The starting design was an antibody Fv set against the helices of a bacterial WXG100 family type VII secretion target, with its heavy-chain loops making most of the contacts. All structures and binding outcomes described here were predicted by computation, and none came from an assay.

Target sequence: MSQAIVDPAELRRFANNLRKFNQELEERMGALSAQLHALSATWRDQEHKKFVEDFEEQTKAIARYVESTNDHAPFLLRKADRIDEYLQQR

Starting design: VH: QVELVQSGAEVKKPGESLKISCKGSGYIFPFYYIGWVRQAPGKGLEWMGIIHELLDDLRYSPSFQGQVTISADKSISTAYLQWSSLKASDTAMYYCARSTRWVTPTNLKYWGQGTLVTVSS VL: DIALTQPASVSGSPGQSITISCTGTSSPEFELEELSWYQQHPGKAPKLMIYEVDKRNSGVSNRFSGSKSGNTASLTISGLQAEDEADYYCSSTAYSTKVLVFGGGTKLTVL

The two are predicted to dock like this:
């Protein structure tokens, strides 16, 4: 393999790590959001209302990040497949 | 304990309007996609569209764009599917389903019991 | 633009293994990594069996497994049992639009 061609194994490794990171982020944010929801049963003042609003905006930003980066993993995997096809010659 | 409970069966005539509902419980309603799926008698599953309240994301299948309205009311954890003028061809079972993940609608783990809509003269 | 093609029917005898295929027909938008399989018995809502190609949903028997090769995903049911008789649907998402697509469905008959 020429040094001018990216290693498809490295591309696949990064793509898989990116997918795993995004999945873990979704799971942790889901758990944190559930904890905040449970707090709302006993915490109901104006500070709570403001905190929840801010938390939702930050959560929206994180969700949009995950959505954007989820498109990158399939792209990287397809690129790795095309490189493998090229290197194998028919 | 995620649960989706749909409104009851409907018998309607062509030209009438209809709004059916899907109430979610056991989770934080605005954080997940709710999708609507149609199944005509004896036929396969057809995806109609999805809504995500937190992301303000509403998408329709091309086959259903302009044919139905999907909406939600997070204050009562309810999603809706609505027709302004029903046709006989709208006779079908309608399911709501919730995604497993926040931003990935393809894993529809939780399903409502279905709402049978019958449109006939 | 994405279509998922499944055979209309598949049959097998108790104890056998069978495979149901799902092939994407409009290649660049097919999200194979997001492919899922649903089981539907008559009069019931669909049940998610396999997600992300090969991951079993909780409570699903290990007799069900998923795989992929090229642009084709496969659902394999080993040790076929009478209660496996149902309709099976694959589903995936187009990359750019997040549009969900279902395959046409496969009726599994246990002889």

Residues are numbered sequentially along each chain. Heavy-chain CDR-H1 lay against target S33, H37 and T59, CDR-H2 against T59, K60, A63 and E67, and CDR-H3 reached from Q23, E26 and M29 across to A63 and V66. The light chain added salt bridges to target R19 and D71.

The first design carried heavy-chain R101H in CDR-H3, where the arginine lay against target Q23 and formed a salt bridge with E26. Against the target, this form was predicted to perform on a par with the start, which remained the current lead. Histidine kept only the packing against E26, so the salt bridge seemed dispensable in this setting.

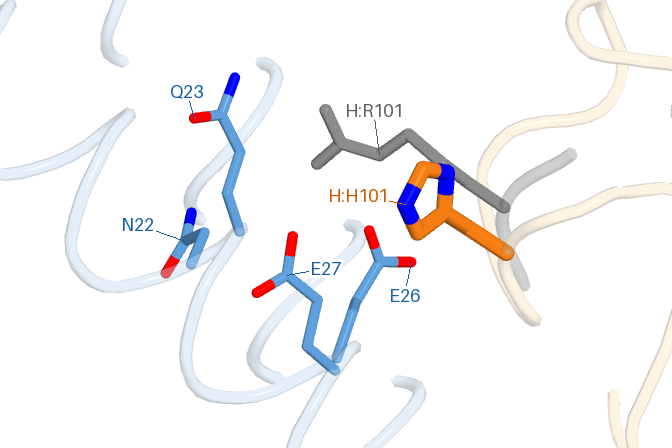
Heavy-chain R101H is shown with the old side chain in gray, the new one in orange, and target N22, Q23, E26 and E27 in blue. Only one of the repeated predictions is pictured each time, with dashes for its possible hydrogen bonds; the text counts only contacts that most of the models share.

Heavy-chain I28T altered a CDR-H1 residue that rested on target S33 and H37. With this mutation introduced, modelled binding stayed about the same, and the lead was kept. The smaller threonine only grazed both residues, suggesting that close packing here mattered little.

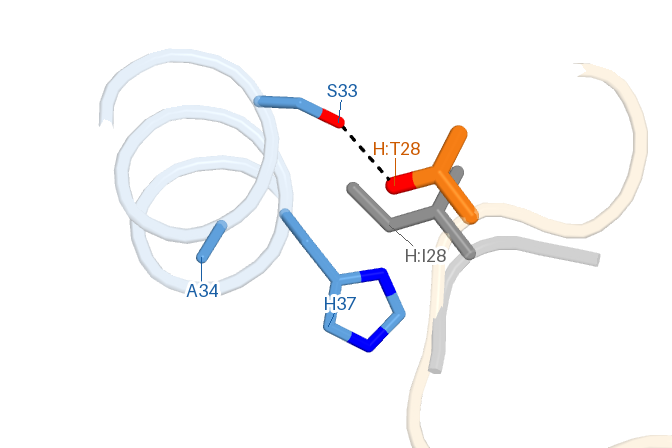
Heavy-chain I28T is shown beside target S33, A34 and H37.

Light-chain E52Q changed a CDR-L2 glutamate that had no consistent contact with the target. The effect on predicted binding was positive, and this design became the current lead. Glutamine brushed target Q23, while heavy-chain I28 traded target H37 for L36 and E56. So faint a contact at the mutated site explained little, but removing a negative charge from the neighborhood of target E26 may have helped.

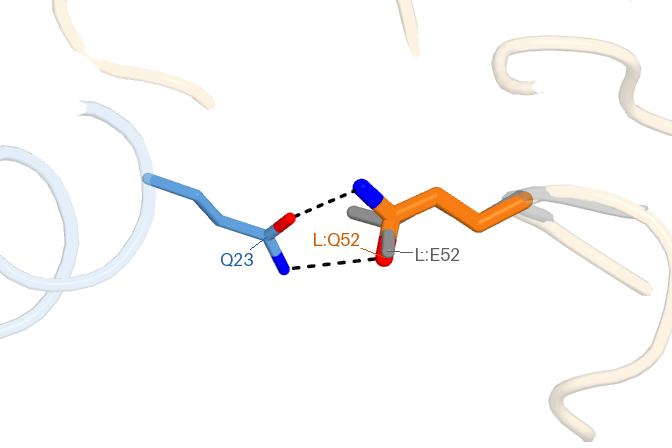
Light-chain E52Q is shown near target Q23, with the old binder laid onto the new pose.

Heavy-chain F31N replaced a CDR-H1 ring nestled among target S33, F55, E56 and T59. Incorporating it reduced predicted affinity, and it was set aside. Asparagine made only a hydrogen bond to S33, and the binder shifted on the target. A small polar group probably could not replace the broad surface of the ring.

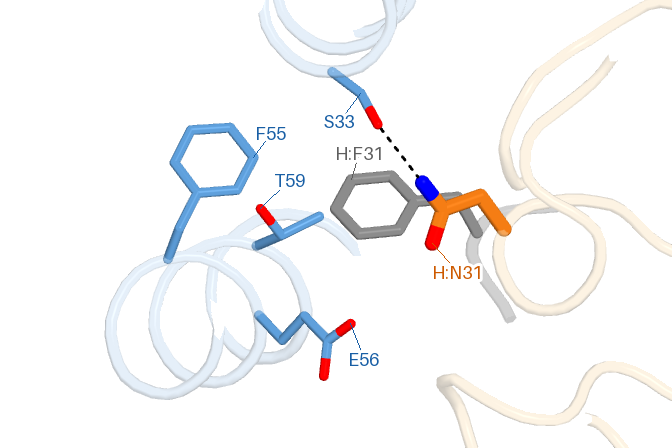
Heavy-chain F31N is shown among target S33, F55, E56 and T59.

The next design combined heavy-chain L55D and W102H. The CDR-H2 leucine had touched target A63 and R64, and the CDR-H3 tryptophan had covered E26, M29, I62 and A63. This form was predicted to perform far worse than the current lead and was dropped. It could not be placed reliably on the target. Making two hydrophobic contacts polar was a plausible cause, though neither mutation could be blamed individually.

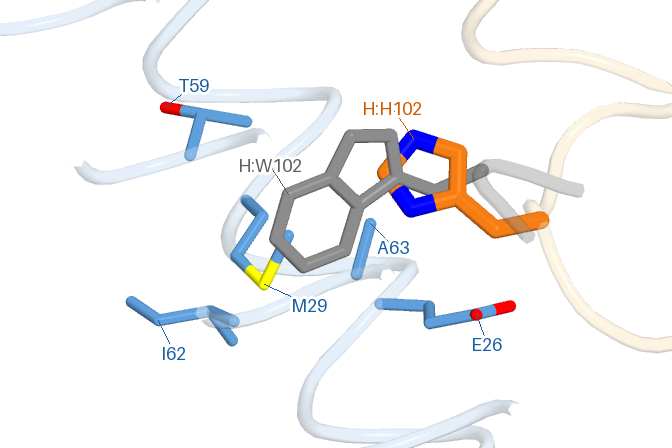
Heavy-chain W102H is shown with target E26, M29, T59, I62 and A63.

Heavy-chain L54G removed a CDR-H2 side chain that leaned on target E56 and K60. When it was introduced, computed binding stayed about the same, leaving the lead unchanged. Glycine scarcely reached either residue, which suggested that bulk was not essential here.

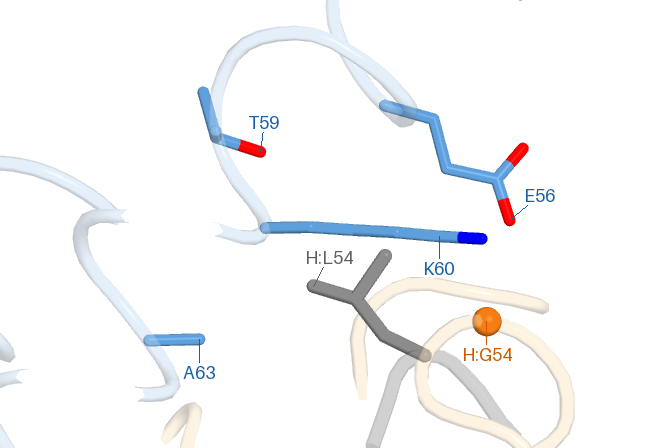
Heavy-chain L54G is shown beside target E56, T59, K60 and A63.

Heavy-chain L54R and W102S together replaced the leucine on target E56 and K60 and the tryptophan on E26, M29, I62 and A63. Their effect on predicted binding was neutral, and neither was retained. Arginine kept the leucine's packing and made hydrogen bonds with target E56, T59 and K60, while serine held E26 only through a backbone hydrogen bond. Gains at one site may have offset losses at the other.

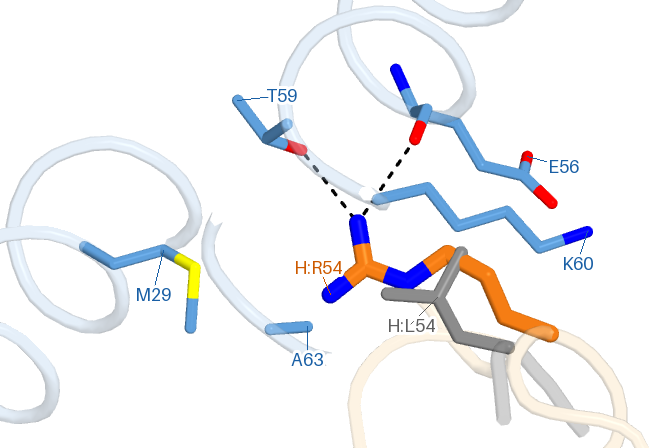
Heavy-chain L54R is shown with target M29, E56, T59, K60 and A63.

Light-chain E33D shortened a CDR-L1 side chain that, in the current lead, only skimmed target R19. Incorporating it left expected affinity essentially unaltered, and the lead stood. Aspartate formed a salt bridge with R19, but the one between heavy-chain D56 and target K60 disappeared, perhaps cancelling any benefit.

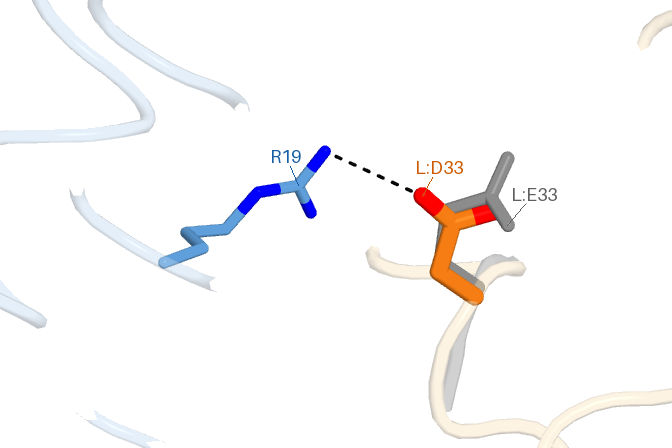
Light-chain E33D is shown next to target R19.

Heavy-chain W102L was then paired with light-chain E33P, replacing the tryptophan on target E26, M29, I62 and A63 and the glutamate near R19. This form was predicted to perform better than the current lead and took its place. Leucine packed against E26 and M29 and made a backbone hydrogen bond to E26, while proline remained in faint contact with R19. Heavy-chain L54 also gained contact with target T59, and heavy-chain V103 with E67. The smaller leucine may have let the loops settle, or proline may have stiffened CDR-L1, but the credit belonged to the pair.

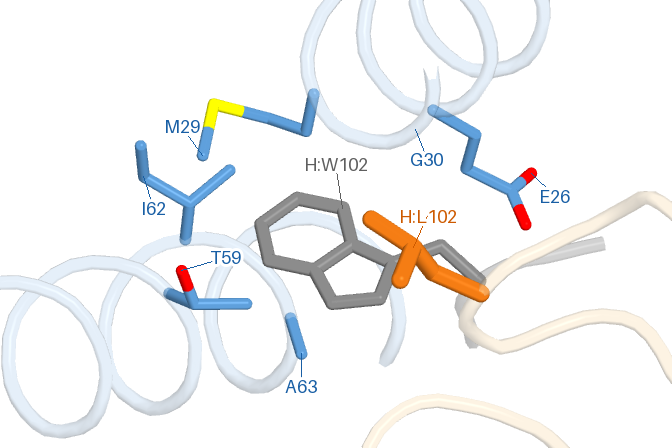
Heavy-chain W102L is shown among target E26, M29, G30, T59, I62 and A63.

Light-chain K98Y replaced a CDR-L3 lysine that now formed a salt bridge with target E67. With tyrosine introduced, modelled binding stayed about the same, and the lead kept its lysine. A new hydrogen bond to target N70 may have made up for the lost charge pair.

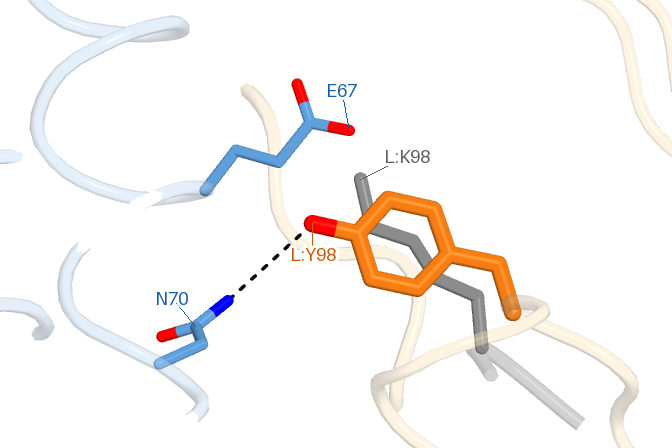
Light-chain K98Y is shown beside target E67 and N70.

Heavy-chain L54E put an acid in place of the leucine resting on target T59 and K60. The effect on predicted binding was strongly negative, and the mutation was discarded. Glutamate touched only K60. Since glycine had been tolerated here, as had arginine in a double mutant, repulsion from nearby target E56 and E57 was a likelier cause than lost packing.

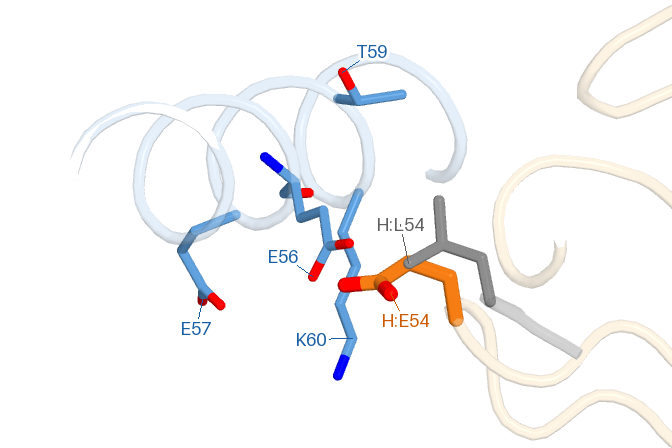
Heavy-chain L54E is shown with target E56, E57, T59 and K60.

Another design joined heavy-chain L102G with light-chain P28D. The leucine had contacted target E26 and M29, whereas the CDR-L1 proline had no lasting contact. Incorporating both sharply reduced predicted affinity, so the lead was unchanged. No dependable binding arrangement emerged. Adding a glycine and removing a proline could each have loosened a loop, but their effects were not separated.

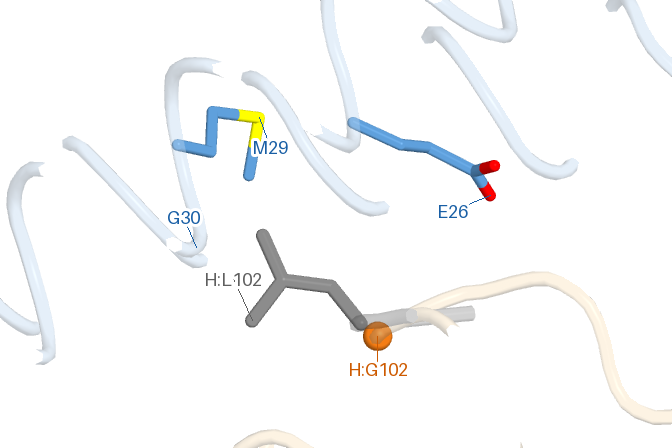
Heavy-chain L102G is shown near target E26, M29 and G30.

Heavy-chain L102M and V103K changed adjacent CDR-H3 residues. The leucine lay on target E26 and M29, and the valine sat among E26, A63, V66 and E67, with a backbone hydrogen bond to E26. This form was predicted to perform far worse than the current lead and was not kept. Its position on the target was uncertain. A long, charged lysine may have fitted poorly into the valine's site, although methionine could also have contributed.

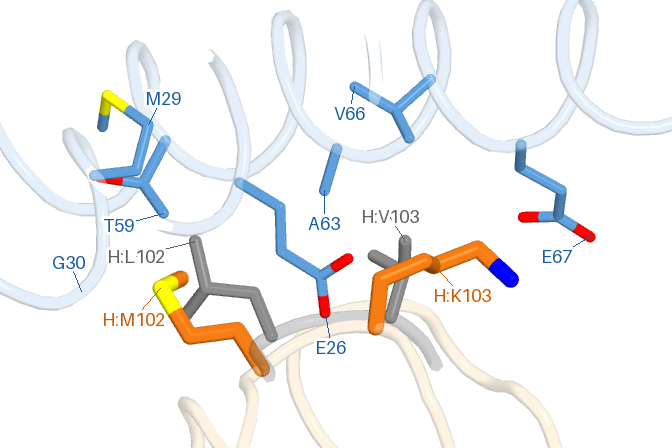
Heavy-chain V103K and L102M are shown with target E26, M29, A63, V66 and E67.

Light-chain K55H altered a CDR-L2 lysine that just reached target Q23. When it was introduced, computed binding stayed about the same, and the lead was retained. Histidine made no persistent contact, consistent with a peripheral position.

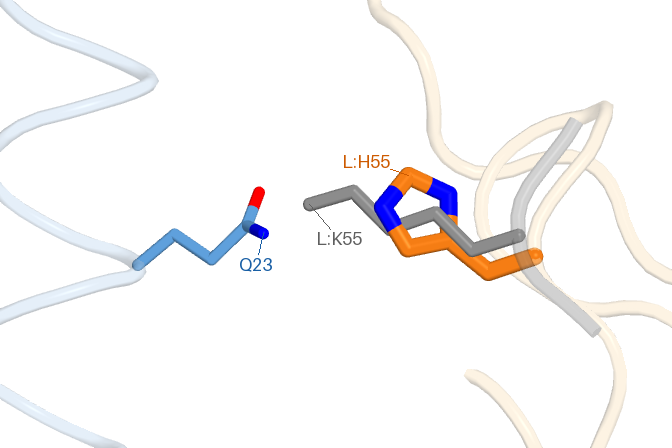
Light-chain K55H is shown near target Q23.

Heavy-chain Y33R replaced a CDR-H1 tyrosine in glancing contact with target E67. The effect on predicted binding was positive, and the design became the current lead. Arginine also only grazed E67, but heavy-chain framework residue K74 gained a salt bridge to target E56, and heavy-chain T104 a hydrogen bond to N70. Heavy-chain L102 lost its contacts with E26. The added positive charge may have suited this acidic surface, particularly as heavy-chain D57 also lay close to target E67.

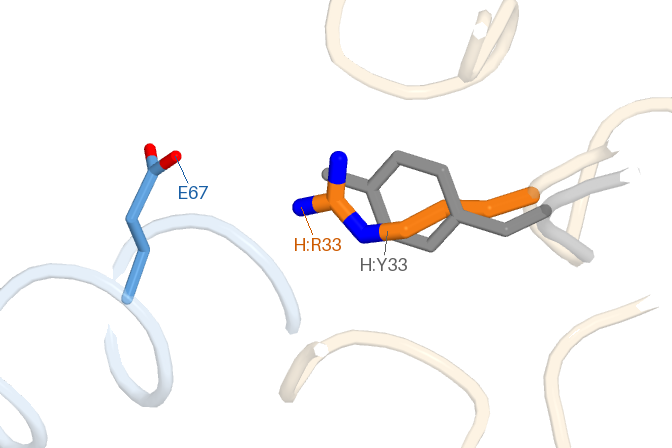
Heavy-chain Y33R is shown beside target E67.

Heavy-chain G26T and R101Y came next. The CDR-H1 glycine had lightly touched target H37, and the arginine had packed against Q23 and paired with E26. Incorporating both greatly reduced expected affinity, and they were dropped. The binder shifted, with tyrosine lying on target Q23, E26 and E27 and threonine making no stable contact. The salt bridges to target E26 and E56 were both lost, which probably contributed.

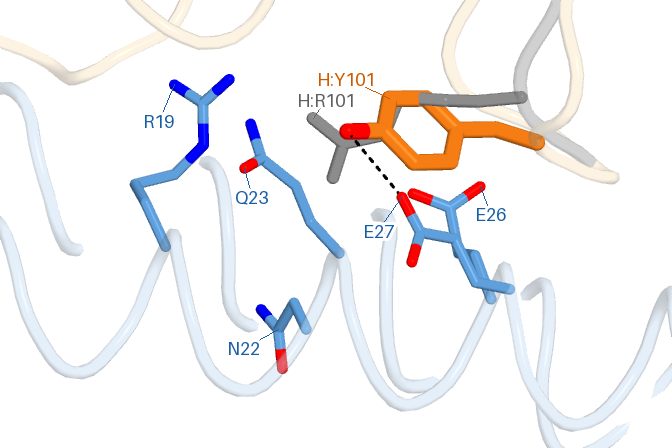
Heavy-chain R101Y in the double mutant is shown with target R19, N22, Q23, E26 and E27.

Heavy-chain R101Y was also made alone, replacing the same arginine on target Q23 and E26. This form was predicted to perform worse than the current lead and was not adopted. Tyrosine touched only E26, and the same two salt bridges were lost. The milder decline suggested that G26T had added to the damage in the pair. Because histidine had been tolerated in the starting design, lost charge was probably not the whole explanation, and tyrosine's bulk or the changed background may have mattered.

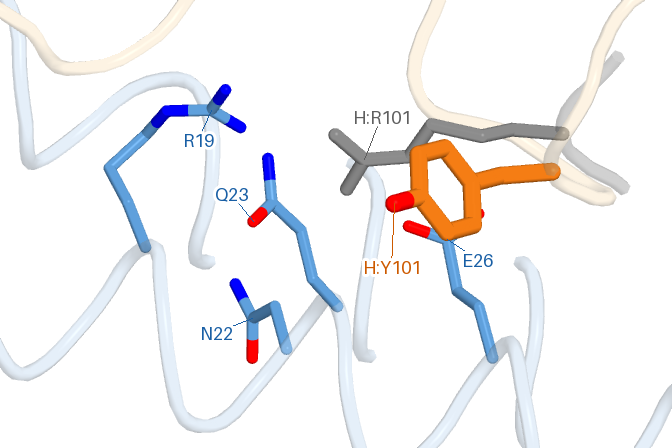
Heavy-chain R101Y alone is shown with target R19, N22, Q23 and E26.

The highest-ranked design of the series carried heavy-chain Y33R and W102L with light-chain E33P and E52Q. It was predicted to bind far better than the start, and its interface was modelled with confidence.

Final design: VH: QVELVQSGAEVKKPGESLKISCKGSGYIFPFYRIGWVRQAPGKGLEWMGIIHELLDDLRYSPSFQGQVTISADKSISTAYLQWSSLKASDTAMYYCARSTRLVTPTNLKYWGQGTLVTVSS VL: DIALTQPASVSGSPGQSITISCTGTSSPEFELPELSWYQQHPGKAPKLMIYQVDKRNSGVSNRFSGSKSGNTASLTISGLQAEDEADYYCSSTAYSTKVLVFGGGTKLTVL

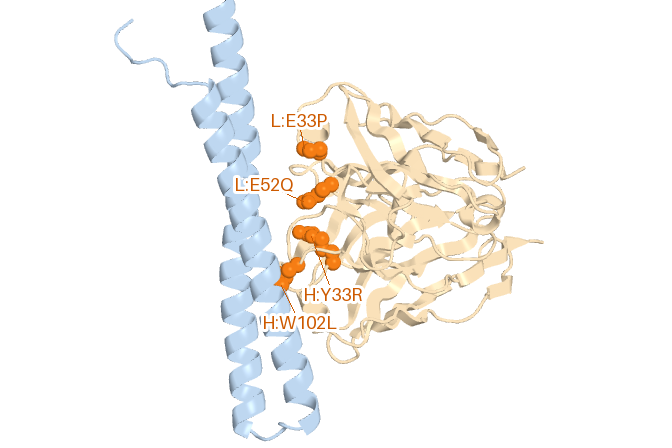
The whole final complex is shown with the target in pale blue, the binder in pale orange, and side chains that differ from the start as orange spheres.

Overall, the predictions favored a binder that laid hydrophobic heavy-chain residues along the target's helices: an aromatic F31 against target S33, F55, E56 and T59, L55 against A63 and R64, and a compact V103 against A63 and V66. Leucine was favored at heavy-chain position 102, although the evidence there, as at heavy-chain 55 and 103, came only from paired mutations. Target E26 was the polar center, held by a salt bridge from heavy-chain R101 and hydrogen bonds from V103 and T104.

Around that core, the predictions favored positive or neutral groups facing the target's acids, with heavy-chain R33 and light-chain K98 near E67, heavy-chain K74 at E56, and an uncharged light-chain Q52 at neighboring target Q23. Heavy-chain position 28 and light-chain positions 55 and 98 tolerated the replacements tried. On the heavy chain, the predictions disfavored an acid at 54, a small polar residue at 31, tyrosine at 101, and the combinations that put a charge at 55 or 103 or glycine at 102.